# Mutating a nanobody against a Rhizobium LprI family protein

The nanobody (VHH) described here covers a mostly helical surface on a lysozyme inhibitor LprI family protein from Rhizobium. Aromatic and aliphatic side chains lie among charged ones on this surface, and a short loop completes it.

The target sequence, which may be one domain of the protein: MDKSDGSNAAWGGCGQQWLKREDDKLNATWKKVFEQATGQTKTDLLAEQRLWNTYKEGSCQLYANGDWGAERAVLDYVSCRAGVIDKRITDLESYGELFKGN

The starting nanobody: QVQLQESGGGLVQAGGSLRLSCVASGRTPDIIHRVWFRQAPGKERKFVAAISPHGDFEAESVKGRFTISRDNAKNTVHLQMNSLKPEDTAVYYCHSNVDTLGSSYWGKGTQVTVSS

All structures and changes in binding are computed from modelled interfaces, and none is measured. Numbering is sequential along each chain and follows no antibody scheme.

In the starting model, binder H33, V35, F47, A50 and F57 gather around target W18, while the framework residues F37, R45 and W106 cover target L75. CDR2 reaches a polar patch that includes target D86, T90 and E93, and CDR3 meets target Y63, D76, S79 and C80. Each variant is made from and compared with the current lead, initially the starting nanobody.

## S104R

Binder S104, in CDR3, forms a hydrogen bond with target D76. Once S104R is introduced, the predicted interaction with the target persists essentially unaltered, and the mutation is not carried forward.

The arginine lies against target Y63, D76 and C80 but forms no salt bridge with the aspartate. Its added packing may simply offset the lost hydrogen bond and the packing that binder I32, H95 and N97 give up.

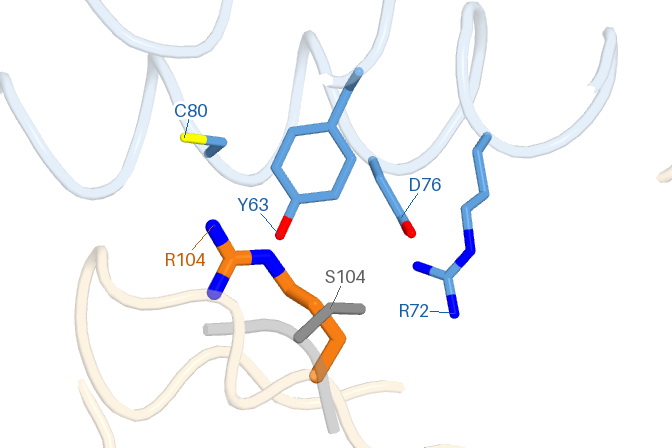
S104R is shown with the old side chain in gray, the new one in orange, and target Y63, R72, D76 and C80 in blue. Each close-up shows one of several predicted models, with close polar atoms joined by dashes; some don't hold up in repeat predictions, and the text doesn't count them.

## L101I

Consider L101I, at a CDR3 position where the binder's leucine has no consistent contact with the target. Relative to the current lead, predicted affinity is neither appreciably raised nor lowered, so leucine stays.

The isoleucine only grazes target Y55. Moving a branch point probably matters little in a side chain so peripheral to the interface.

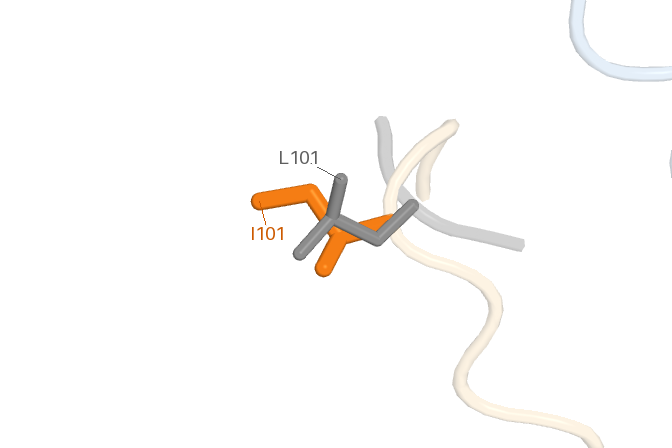
L101I is shown with no target residue near enough to be drawn.

## G55E

Binder G55, in CDR2, makes only glancing contact with target K25. With G55E, the nanobody is predicted to bind much like the current lead, which is retained.

The glutamate forms a salt bridge with target R21, and binder S52 gains a hydrogen bond to target E22, but binder H54 loses its backbone hydrogen bond to target K25. That loss and the cost of desolvating a carboxylate may cancel the gains.

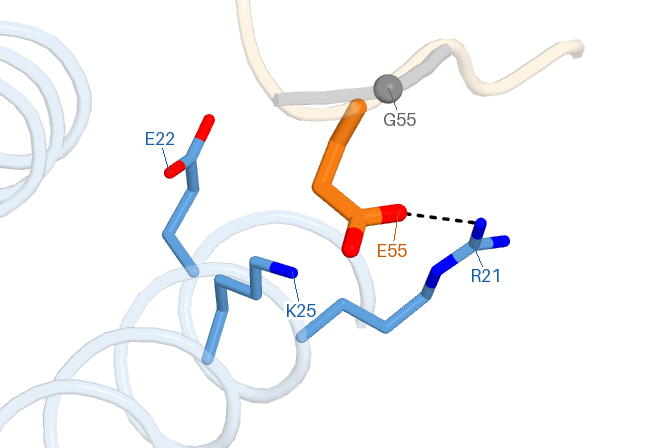
G55E is shown with target R21, E22 and K25.

## S52K

Binder S52, also in CDR2, is hydrogen-bonded to target D86. Once S52K is introduced, the predicted interaction weakens sharply, and the variant is dropped.

The complex can no longer be modelled reliably, so no contacts can be assigned to the lysine. Although a positive charge might seem suited to an acidic partner, the likely explanation is that this site depends on a small side chain with a well-placed hydroxyl.

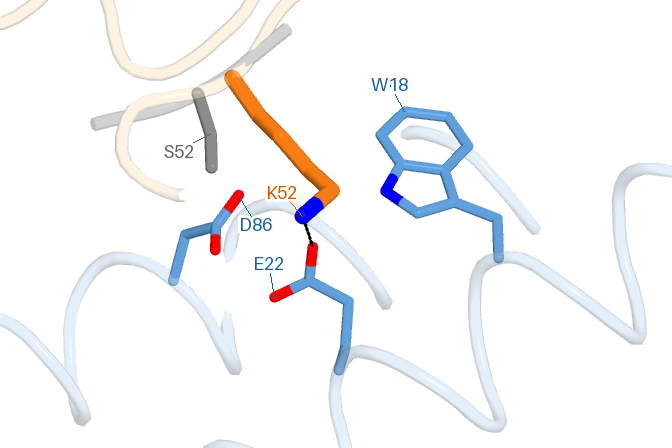
S52K is shown with target W18, E22 and D86.

## S52V

Consider S52V, which replaces the same binder serine, the partner of target D86, with a compact nonpolar residue. Relative to the current lead, computed affinity is greatly lowered, and serine is kept.

The binding geometry is again uncertain. Valine has no side-chain group to bond with the aspartate, and its branch may crowd the site, which suggests that length and charge are not the only liabilities here.

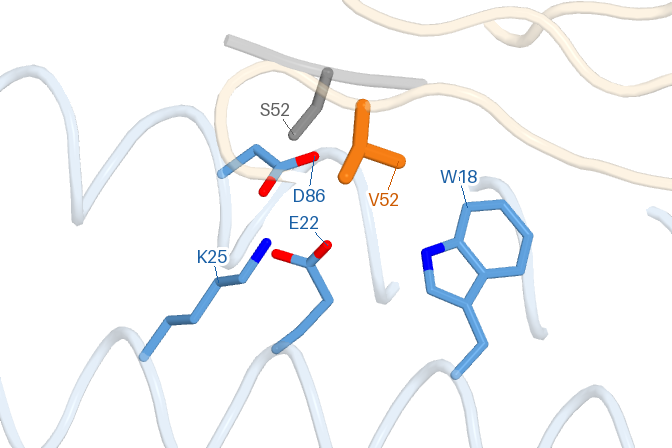
S52V is shown with target W18, E22, K25 and D86.

## S52R

S52R exchanges the binder hydroxyl that bonds to target D86 for a long side chain ending in a guanidinium group. This variant is predicted to bind more loosely than the current lead and is set aside.

The loss is smaller than with lysine or valine, but no dependable arrangement of the complex emerges. All three replacements are larger than serine and lack its hydroxyl, so either feature could be responsible.

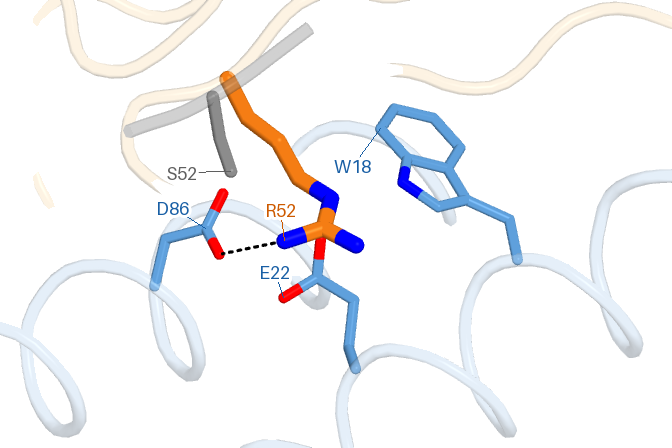
S52R is shown with target W18, E22 and D86.

## L101M

Binder L101 in CDR3 has no lasting partner on the target, and L101M makes its side chain longer and more flexible. Once the mutation is introduced, the modelled interaction stays about as strong, and the current lead stands.

Methionine finds no stable contact either. Binder R45 loses contact with target L75, and binder H54 loses its hydrogen bond to target E93, at no evident cost. Position 101 appears indifferent among the hydrophobic residues tried.

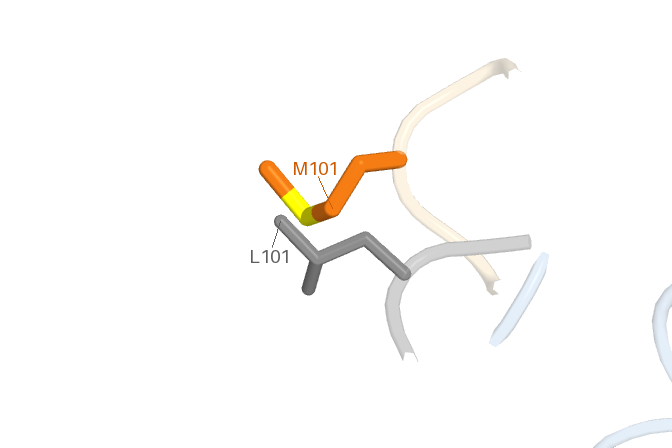
L101M is shown with no target residue within drawing distance.

## D99L

Consider D99L, which replaces a binder aspartate in CDR3 that does not consistently touch the target. Relative to the current lead, predicted affinity is raised, and this variant becomes the current lead.

The leucine rests against target C80. Elsewhere, binder F47 gains a backbone-to-backbone hydrogen bond with target A10 and binder N97 meets target Y63, while binder H95 loses its packing with target S79 and binder G102 its backbone bond to target Y63. The gain plausibly comes from covering nonpolar surface that a charged aspartate suits poorly.

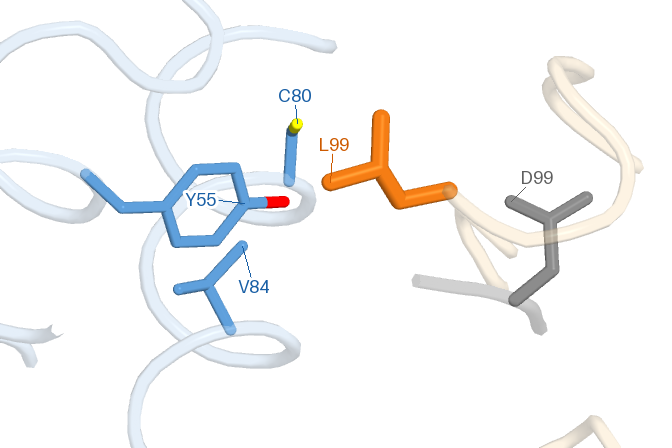
D99L is shown with target Y55, C80 and V84.

## F57Y

Binder F57, in CDR2, sits against target C14, Q17, W18 and R21. With F57Y, the nanobody is expected to bind about as tightly as the current lead, so phenylalanine remains.

Tyrosine preserves these contacts and adds a hydrogen bond to target Q17. The shared ring probably does the work, since a hydroxyl that trades water for a protein partner often gains little.

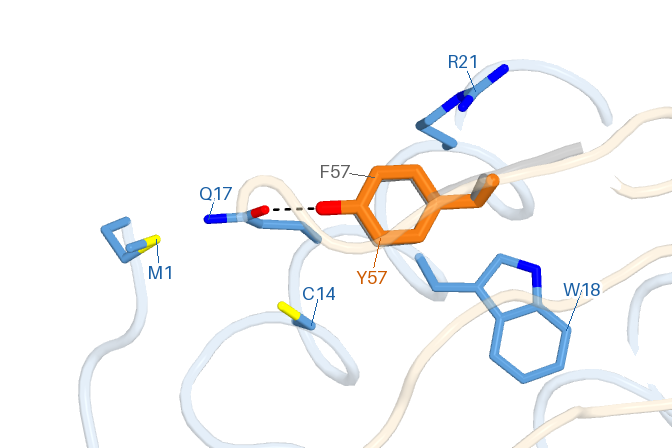
F57Y is shown with target M1, C14, Q17, W18 and R21.

## G55T

In the current lead, binder G55 in CDR2 makes no persistent contact with the target. Once G55T is introduced, the predicted interaction strengthens greatly, and the mutation is carried forward to give D99L+G55T.

The threonine forms hydrogen bonds with target W18 and E22 and nestles against target R21 and E22. Binder S52 gains a bond to target E22 and packing with target D86, while binder H54 gains packing with target E93 and loses its bond to target T90.

A short, neutral hydroxyl-bearing side chain seems to fill space that glycine leaves empty, and it may also stiffen the loop. The new bond from binder S52 is unlikely to suffice alone, because it also appears with G55E.

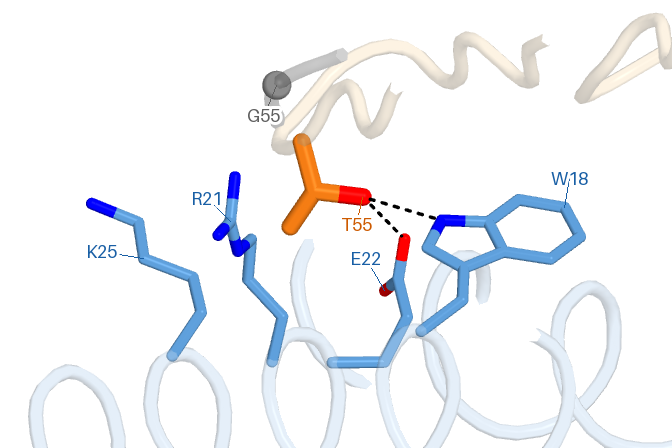
G55T is shown with target W18, R21, E22 and K25.

## I32Y

Consider I32Y, in CDR1, where the binder's isoleucine contacts target G83, D86 and K87. Computed affinity is about level with that of the current lead, and the mutation is not adopted.

The tyrosine makes no sustained contact. However, binder H33 shifts its packing from target W18 to G83, and binder H95 and N97 add contacts with target S79. These adjustments may compensate for the missing isoleucine.

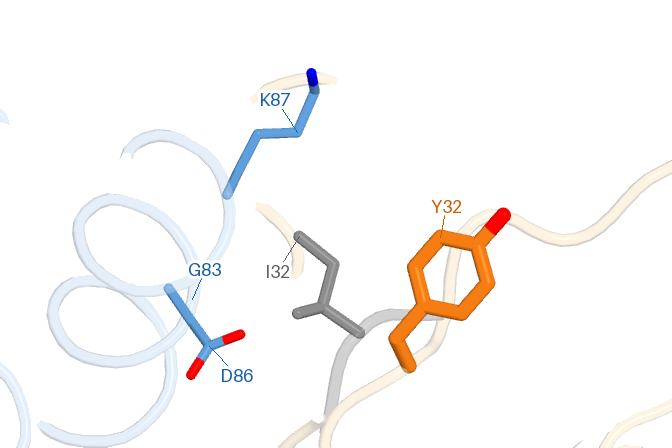
I32Y is shown with target G83, D86 and K87.

## D56S

Binder D56, in CDR2, forms a hydrogen bond to target R21 through its backbone. With D56S, the nanobody is predicted to bind much as the current lead does, and aspartate stays.

Serine makes the same backbone bond. The contact does not involve the side chain, which probably explains why removing a negative charge near the target arginine costs so little.

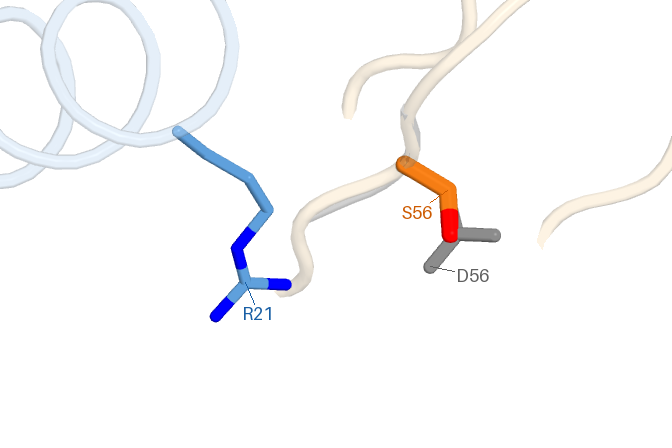
D56S is shown with target R21.

## L99R

Binder L99, in CDR3, now touches both C80 and V84 of the target. Once L99R is introduced, the predicted interaction remains largely unchanged, and leucine is retained.

Arginine keeps both contacts and adds a hydrogen bond to target Y55. Its aliphatic stem can presumably stand in for leucine, as the short aspartate cannot. The position therefore seems to need hydrocarbon that reaches the target, while tolerating a positive charge at the tip.

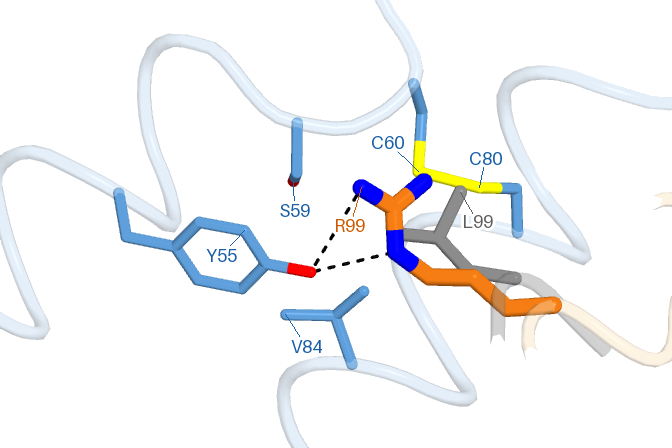
L99R is shown with target Y55, S59, C60, C80 and V84.

## N97I

Consider N97I, in CDR3, where the binder's asparagine forms hydrogen bonds with target Y63 and D76 and lies against target Y63, S79 and C80. Predicted affinity is neither notably raised nor lowered, and the current lead is unchanged.

Isoleucine gives up those bonds but contacts target Y63, D76, S79 and C80, while binder H33 and H95 gain contacts with target S79. Nonpolar packing apparently substitutes for the amide's polar interactions.

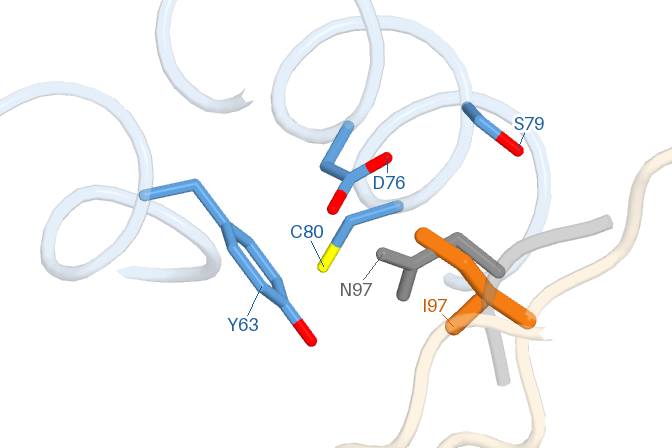
N97I is shown with target Y63, D76, S79 and C80.

## N97F

N97F puts an aromatic ring in place of the same binder asparagine, which bonds to target Y63 and D76 and also touches S79 and C80. The variant is predicted to bind more tightly, and the current lead becomes D99L+G55T+N97F.

Phenylalanine meets the same target residues as isoleucine, so the identity of its partners does not explain the difference. Its broad, flat ring may fill the space beside target Y63 more completely. Binder H33 and H95 also gain packing with target A82 and S79, respectively, while binder I32 and H54 lose packing with target K87 and E93.

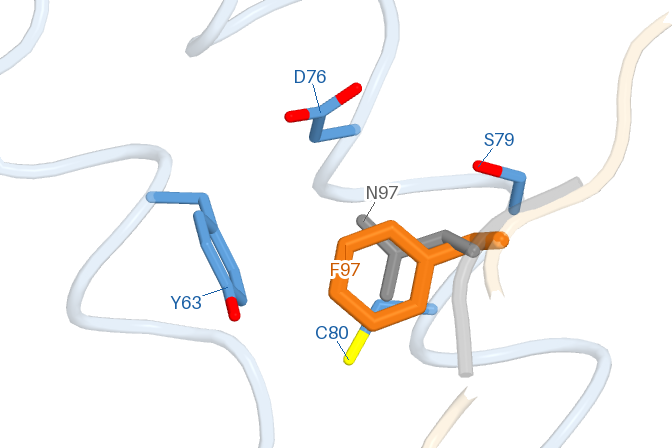
N97F is shown with target Y63, D76, S79 and C80.

## I32Y in the N97F background

Binder I32 in CDR1 now contacts target G83 and D86. Once I32Y is introduced into this background, the predicted interaction weakens, and isoleucine is kept.

The tyrosine leans on target K87 instead. Binder H33 loses contact with target A82, although binder T55 gains one with target K25. The mutation was neutral earlier, perhaps because neighboring residues could make up for it. With binder F97 present and H95 already against target S79, that compensation may no longer be available.

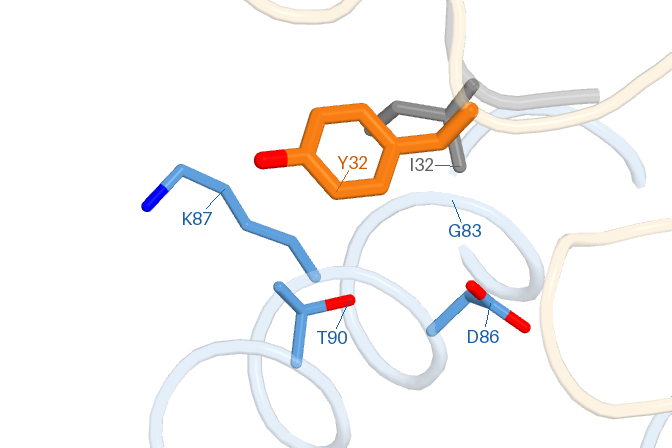
I32Y is shown with target G83, D86, K87 and T90.

## D99L+G55T+N97F

The best design overall is D99L+G55T+N97F. It is predicted to bind far better than the starting nanobody, and its interface is modelled with confidence.

Its sequence: QVQLQESGGGLVQAGGSLRLSCVASGRTPDIIHRVWFRQAPGKERKFVAAISPHTDFEAESVKGRFTISRDNAKNTVHLQMNSLKPEDTAVYYCHSFVLTLGSSYWGKGTQVTVSS

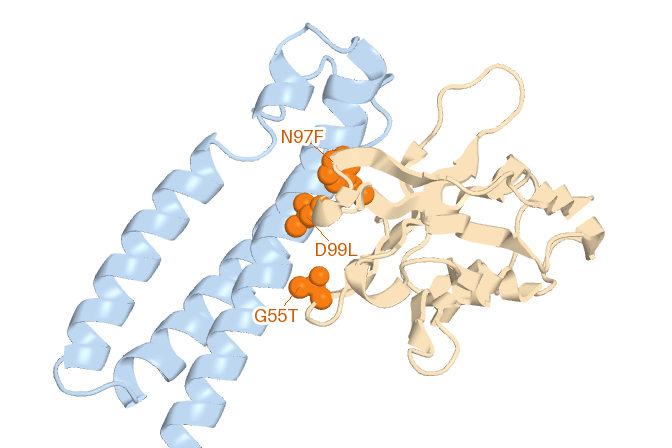
The whole final complex is shown with the target in pale blue, the binder in pale orange and the side chains of D99L+G55T+N97F as orange spheres.

The predictions favor a binder that joins nonpolar packing to compact hydrogen-bonding groups. Binder H33, V35, F37, F47, A50, F57 and W106 together cover target W11, W18 and L75. Of these, only position 57 is varied, and it accepts either phenylalanine or tyrosine. In CDR2, serine at 52 and threonine at 55 supply small hydroxyl-bearing side chains for target W18, E22 and D86. In CDR3, the preference is for an aromatic ring at 97 beside target Y63, and for leucine or the long stem of arginine at 99 over target C80 and V84.

The predictions argue against replacing binder S52 with larger residues that lack its hydroxyl, and against tyrosine at binder position 32 once F97 is present. The mutations tried at binder positions 56, 101 and 104 offer no computed advantage, and an added salt bridge or hydrogen bond does not by itself ensure one. Each predicted gain comes with a neutral side chain that appears to fit the target surface more fully.